Client: Which surface of the target does this minibinder cover?

Consultant: It covers a mostly helical patch on keto-hydroxyglutarate-aldolase/keto-deoxy-phosphogluconate aldolase, where alanines, valine and methionine lie among polar and acidic side chains. The structures and binding outcomes we discuss are all computed predictions, not measurements.

Client: Here is the target sequence: MKWNTNMPLIGILRGITPAEVHDHVAALLDAGFDAVEIPLNSPQWEVSIAQTVAEFGHRALIGAGTVLKPEQLDALHSMGSKLVVTPNTQPAVIRRAVELGMTVCAGCATASEAFTALDAGAQALKIFPSVSFGPDYIKALKAVLPPEVPVFAVGGITPENLSIYLAAGCAGAGLGGDLYRAGQSVSQTAQQAAAFIKAFKDATK

And here is the starting binder, 82 residues long: MRISAEELAEMLAEVLKERFPDLSEEERILFFWRLFPLAYRVMRKMDKEYPDMDREEMREKLKEEMVKLIEEEYEEFKREQQ

A model of the two together, with the target as the first chain:
Amino acid sequence: MKWNTNMPLIGILRGITPAEVHDHVAALLDAGFDAVEIPLNSPQWEVSIAQTVAEFGHRALIGAGTVLKPEQLDALHSMGSKLVVTPNTQPAVIRRAVELGMTVCAGCATASEAFTALDAGAQALKIFPSVSFGPDYIKALKAVLPPEVPVFAVGGITPENLSIYLAAGCAGAGLGGDLYRAGQSVSQTAQQAAAFIKAFKDATK
Amino acid sequence: MRISAEELAEMLAEVLKERFPDLSEEERILFFWRLFPLAYRVMRKMDKEYPDMDREEMREKLKEEMVKLIEEEYEEFKREQQ
Repeated sequence: MKWNTNMPLIGILRGITPAEVHDHVAALLDAGFDAVEIPLNSPQWEVSIAQTVAEFGHRALIGAGTVLKPEQLDALHSMGSKLVVTPNTQPAVIRRAVELGMTVCAGCATASEAFTALDAGAQALKIFPSVSFGPDYIKALKAVLPPEVPVFAVGGITPENLSIYLAAGCAGAGLGGDLYRAGQSVSQTAQQAAAFIKAFKDATK
Repeated sequence: MRISAEELAEMLAEVLKERFPDLSEEERILFFWRLFPLAYRVMRKMDKEYPDMDREEMREKLKEEMVKLIEEEYEEFKREQQ
């Protein structure tokens, strides 16, 4: 299965609560996002993900981030969650998510981790933390990766630096604290979402 | 919303435990998460279609819909567990 979204920007809603999630996801999708992940270190994440799948699963690729254990995937599968983003490279988690029909964006930092993730069936790679490694590192890493594999820059990406990572060959980015911080107003989320969408469109024409 | 997602979760858990006690704890948890998105969509639809319904009346109608959802989904769920 290939990564299949129209906007290769993943909205990361770390720390969001069930009471907040509807309006923030709506703001992301209205701005043009069609991939959203809710990290599993967020309050009552099962409830937040399940209601997001129910409301928005037809419009966007919805799922979980910070997935660390294969057993976390059973509830996600049951509720119809389709996206799994990991912070690291764990073949057991990747294989299980792929067996369950989920789209996996696997965290990695090195060529060995990247090939381990691909061998386990990951459809996309996240280079984390991207700003710490820099765009030259990512460009060098991509030179040995299969060219069809999308690479997402994650960690420190802002509307101002996004174009640098796209120019380095990233297909897109995962957007955390510069998009959403716990307790942030919906209007702030909408504003930052619009800024990232504009930055992506400007960088790609 | 007159009924929160957390409150919906509590209601669904109670209906499953009261009306369908034959499920193991593991089966109940998986079935719960299969059902929750469906129950959430029903709740959202009711909220739009019945703007004047009070909270207590909505809770009672929603429990009735939950029993229907469970009955509709139960056979397929049990087949998947074998």

What happens with E6R+L30F+R34P?

Consultant: In the binder's first helix, E6 rests against target P18. In its second, L30 meets target D74 and R34 grazes target S78. The variant scores about level with the starting design, which remains the parent. The binder shifts, with R6 reaching target P18, A19 and Q51, F30 making only glancing contact, and P34 lying against S78. Gains and losses may cancel: binder A5 and A9 find new packing, while binder Y40 loses its hydrogen bond to target Q51.

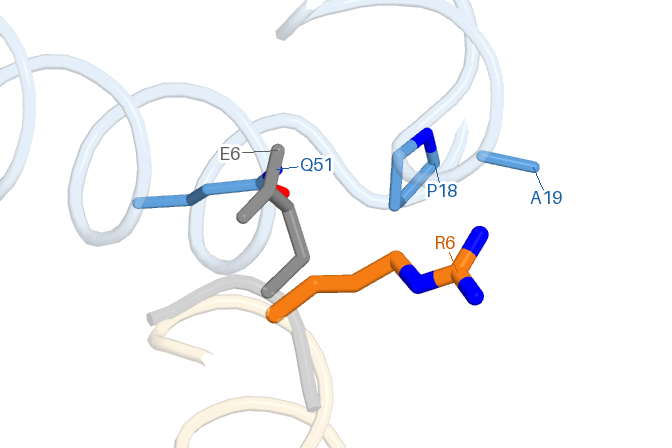
E6R near target P18, A19 and Q51, with the old binder laid onto the new pose, the old side chain gray, the new one orange and target residues blue. These views use one predicted model apiece and draw its polar contacts as dashes; the text goes by what most predictions agree on, which may be fewer bonds.

Client: What about A5N+W33S?

Consultant: Binder A5 brushes target P18, V47 and Q51, while W33, in the second helix, spreads across target E46, V47, A50, A75 and M79. Predicted affinity is far lower, and the model finds no reliable placement for the binder. Serine cannot cover the nonpolar surface that tryptophan does, which is a likely cause, though N5 may contribute.

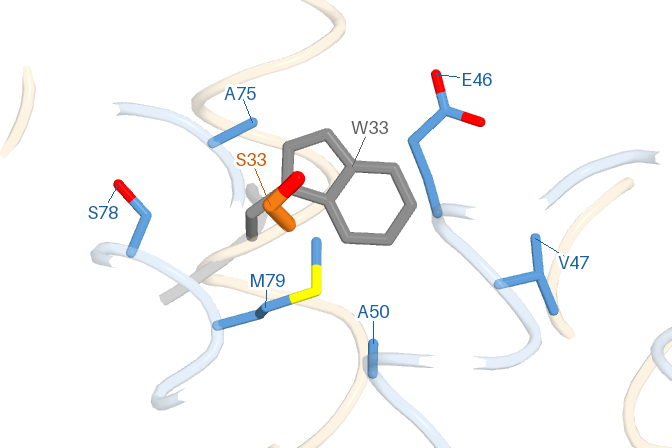
W33S with target E46, V47, A50, A75, S78 and M79.

Client: And A5G+R34E?

Consultant: Both binder residues make only light contact, A5 around target V47 and R34 at target S78. This variant scores far below the parent. No dependable pose emerges, and such faint contacts hardly explain why. Glycine may loosen the first helix, or glutamate may be unwelcome near an already acidic surface.

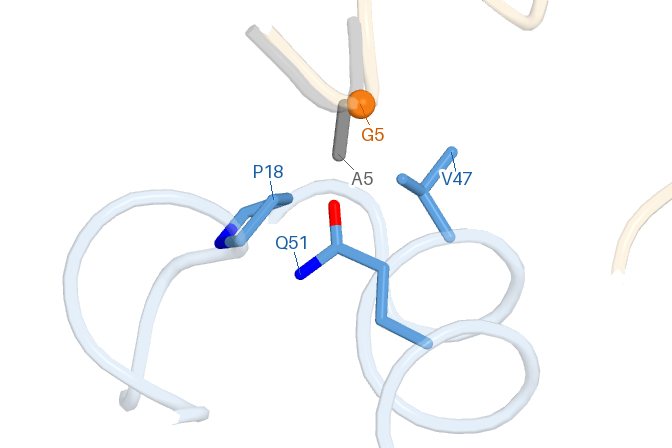
A5G with target P18, V47 and Q51.

Client: How does R28M+P37V fare?

Consultant: Both sit in the binder's second helix, where R28 has no lasting contact with the target and P37 lies against target A54 and M79. The pair is expected to enhance affinity, and this variant becomes the parent. V37 keeps both partners and adds target A50, while the backbone of binder L30 gains a hydrogen bond to target S78. Valine plausibly fits this nonpolar spot better, and removing proline may regularize the helix, but its effect isn't separated from that of M28.

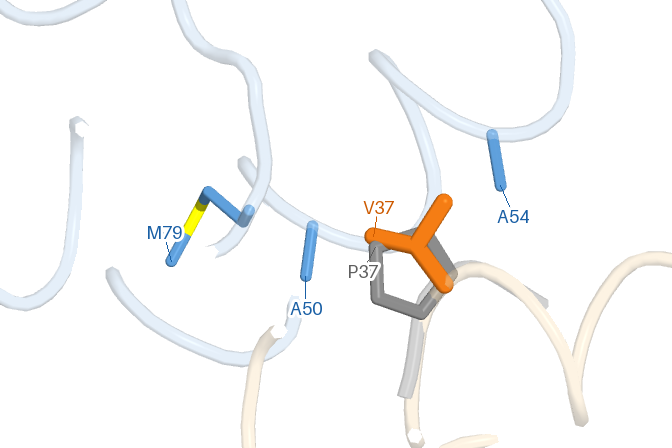
P37V with target A50, A54 and M79.

Client: What does E6M+R34Y+V37A do to that parent?

Consultant: It replaces binder E6 at target P18, R34 beside target S78, and V37 on target A50, A54 and M79. By the model, the variant is much less likely to bind, and it has no trustworthy pose. Alanine may leave the valine's space underfilled, although the other two mutations could share the blame.

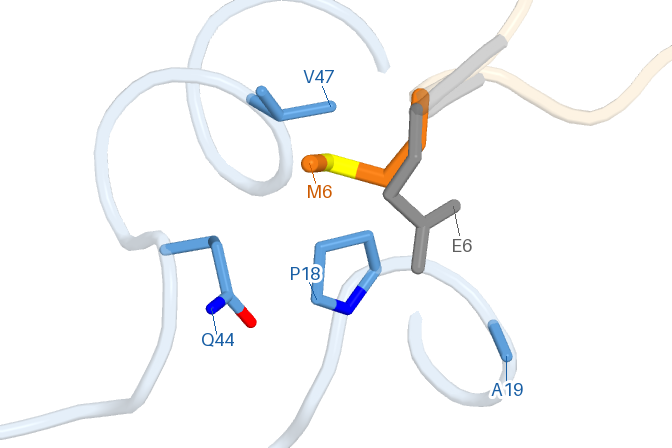
E6M with target P18, A19, Q44 and V47.

Client: And R34Q+V37M?

Consultant: Again, binder R34 skims target S78 and V37 sits among target A50, A54 and M79. These mutations are expected to hurt badly. The binder's position becomes uncertain, so there are no new contacts to read. My inference is that methionine is too long for a spot that accommodates compact valine.

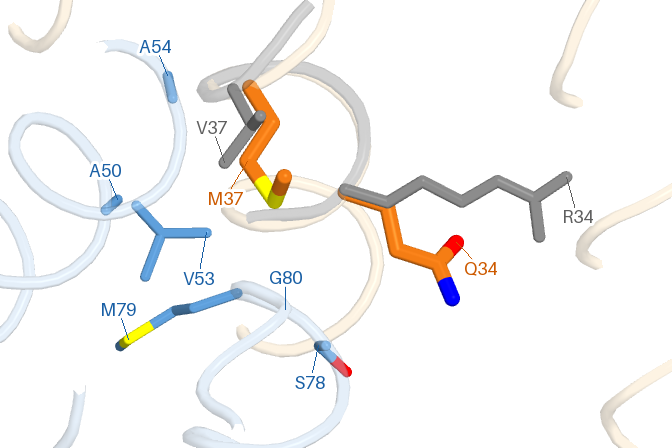
V37M+R34Q with target A50, V53, A54, S78, M79 and G80.

Client: What comes of M43K+Y50H+M58F?

Consultant: Binder M43 is in the second helix, Y50 in a loop and M58 in the third helix, and none consistently touches the target. The variant scores below the parent. The replacements make no steady contact either, so the interface doesn't explain it. They may disturb the binder's own packing.

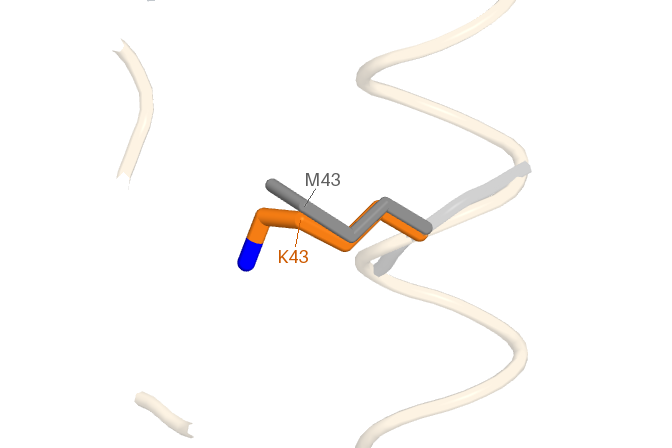
M43K, with no target residue near enough to be drawn.

Client: How about V37A+R41K?

Consultant: Binder V37 covers target A50, A54 and M79. One turn along, R41 leans on A54 and hydrogen-bonds to its backbone. Predicted affinity is much lower. A37 only grazes A54 and M79, and K41 still touches A54 but lacks the hydrogen bond. Binder L30 also loses its bond to target S78, and binder E26 comes close to the like-charged target D74. Both shorter side chains probably loosen the fit around A54, in unknown shares.

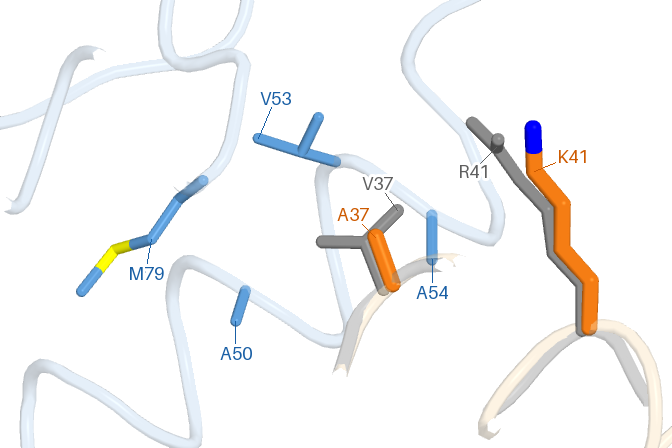
V37A+R41K with target A50, V53, A54 and M79.

Client: What is the prediction for Y40T+R44H?

Consultant: In the binder's second helix, Y40 lies over target Q51 and A54, while R44 hydrogen-bonds to target H22 and forms a salt bridge with target E55. The pair is expected to reduce affinity sharply, and the model cannot place the binder with confidence. Threonine lacks the broad ring, and histidine is shorter than arginine and mostly uncharged, so packing and charge pairing may both suffer.

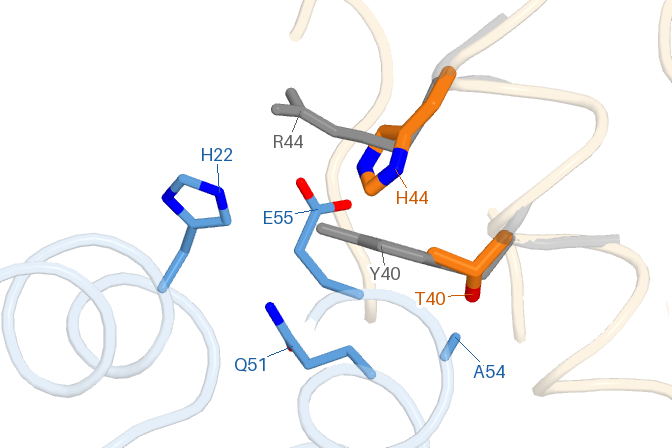
Y40T+R44H laid onto the parent's pose, with target H22, Q51, A54 and E55.

Client: And for E26R+I29D+A39I?

Consultant: All three belong to the binder's second helix, and none has a steady partner on the target. This variant scores above the parent and takes its place. R26 now lies against target D74 and forms a salt bridge with it, while D29 and I39 make no lasting contact. Turning a negative charge positive near an aspartate is the likeliest explanation, though the other mutations could act indirectly.

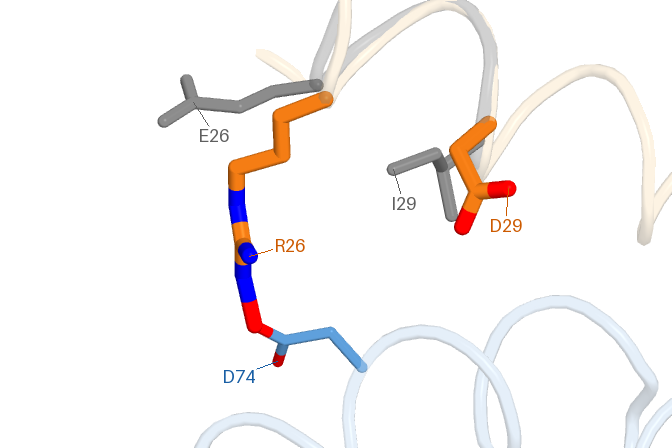
E26R+I29D with target D74.

Client: Where does R26S+D29I+K78L land?

Consultant: Binder R26 pairs with target D74, whereas binder D29 and K78, the latter in the third helix, have no regular target contact. Predicted affinity is lower. S26 no longer reaches D74, and I29 and L78 add nothing at the interface. That supports a role for the salt bridge without isolating it, since position 29 changes in both variants.

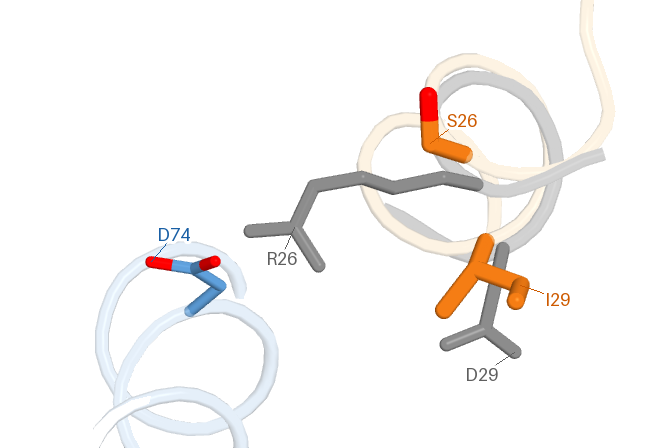
R26S+D29I with target D74.

Client: What about R34Q+K45R?

Consultant: Binder R34 lightly touches target S78, and K45, farther along the same helix, has no consistent partner. The combination is expected to hurt. Q34 brushes S78 much as arginine does and R45 gains nothing, so the contacts leave this unexplained.

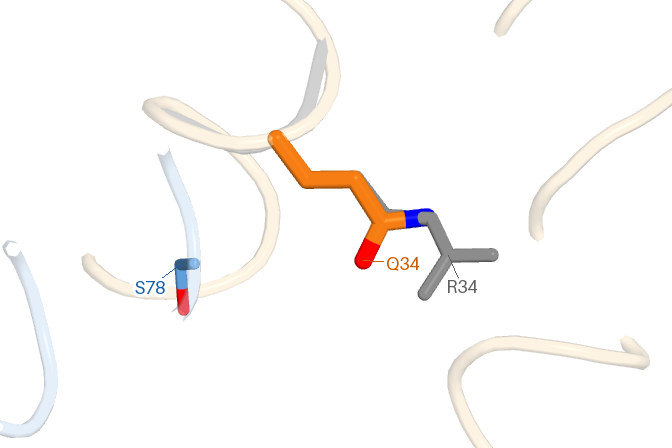
R34Q with target S78.

Client: And M1R+R34Q?

Consultant: M1, at the binder's N-terminus, doesn't steadily meet the target, and R34 has that same light contact with target S78. Predicted affinity is essentially unchanged, so the parent stays. The contacts at both positions are as before. Glutamine thus seems tolerable at 34, which casts suspicion on K45R and V37M in the earlier variants containing it.

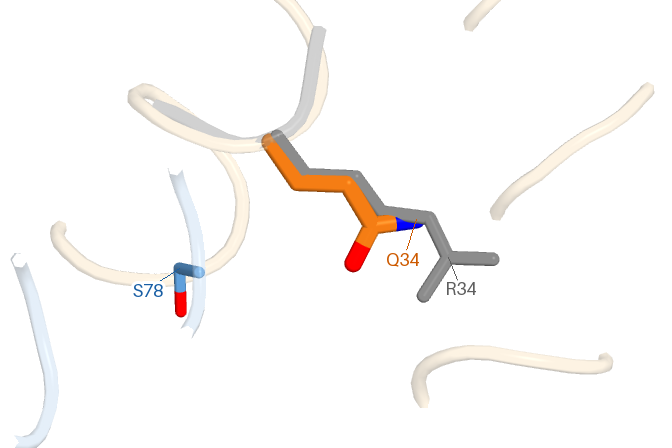
R34Q beside target S78.

Client: How does L30H+F36I+Y40H compare?

Consultant: Along the binder's second helix, L30 rests on target D74 and A75, F36 on target A50 and Q51, and Y40 on target Q51 and A54. The variant scores far below the parent, with no convincing bound arrangement. Two polar histidines and a smaller, branched isoleucine probably cover the target's alanines poorly, but no one mutation can be singled out.

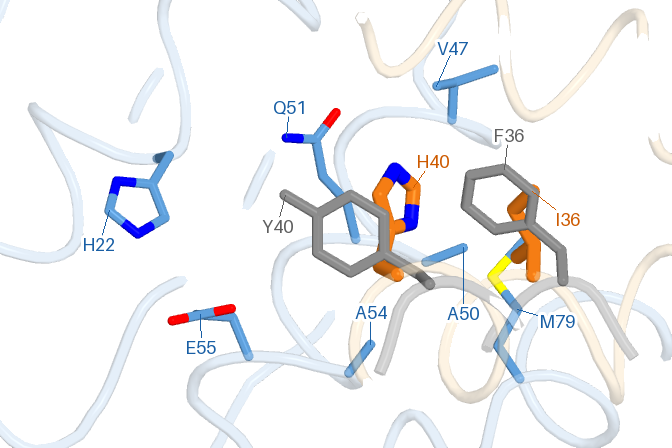
Y40H+F36I laid onto the parent's pose, with target H22, V47, A50, Q51, A54, E55 and M79.

Client: What happens with F36I+R41M?

Consultant: Binder F36 sits against target A50 and Q51, and R41 hydrogen-bonds to the backbone of target A54. By the model, binding is far less likely, and the pose is unresolved. Methionine cannot donate that hydrogen bond, and isoleucine lacks phenylalanine's flat face. Either loss could matter, since F36I never appears alone.

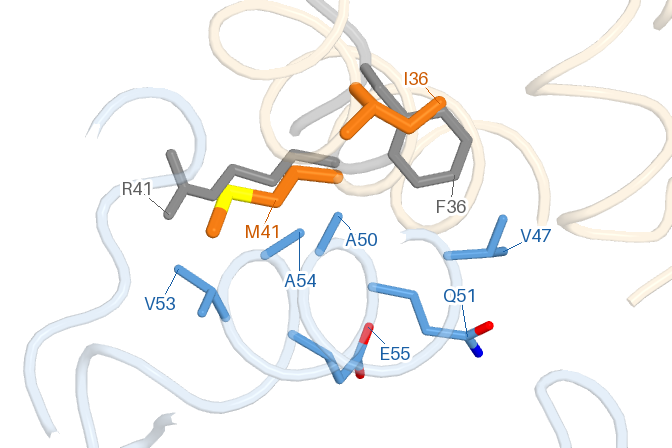
F36I+R41M laid onto the parent's pose, with target V47, A50, Q51, V53, A54 and E55.

Client: Which design comes out best overall?

Consultant: The one carrying R28M+P37V and E26R+I29D+A39I. It scores far above the starting design, and its interface is predicted with confidence. Its sequence is: MRISAEELAEMLAEVLKERFPDLSEREMDLFFWRLFVLIYRVMRKMDKEYPDMDREEMREKLKEEMVKLIEEEYEEFKREQQ

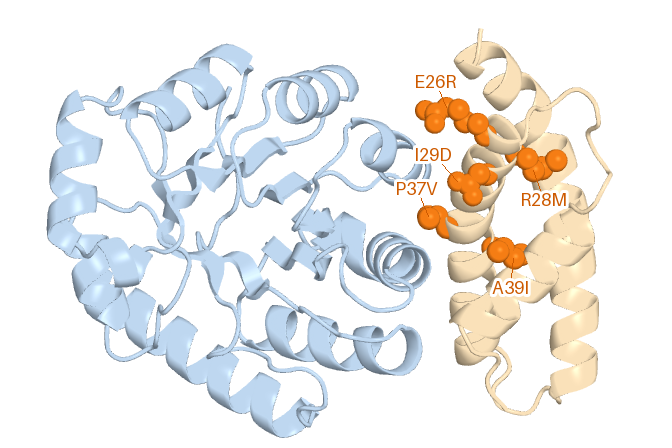
The whole final complex, with the target pale blue, the binder pale orange and side chains that differ from the start as orange spheres.

Client: So what does this target want from a binder?

Consultant: The predictions favor one helix with a nonpolar middle and positive charges toward both ends. In the middle, binder W33 spreads a large ring over target E46, V47, A50 and M79, and compact V37 fits among target A50, A54 and M79. The binder's aromatic F36 and Y40 cover target A50, Q51 and A54, and its L30 lies on target D74 and A75. Binder arginines flank this core: R26 pairs with target D74, R44 pairs with target E55, and R41 hydrogen-bonds to the backbone of target A54.

The predictions disfavor shrinking the aromatic residues, putting alanine or methionine at binder position 37, and giving up those arginines. They also suggest care with positions that make little or no target contact. Because every variant combines mutations, the case for this overall pattern is firmer than the case for any single residue.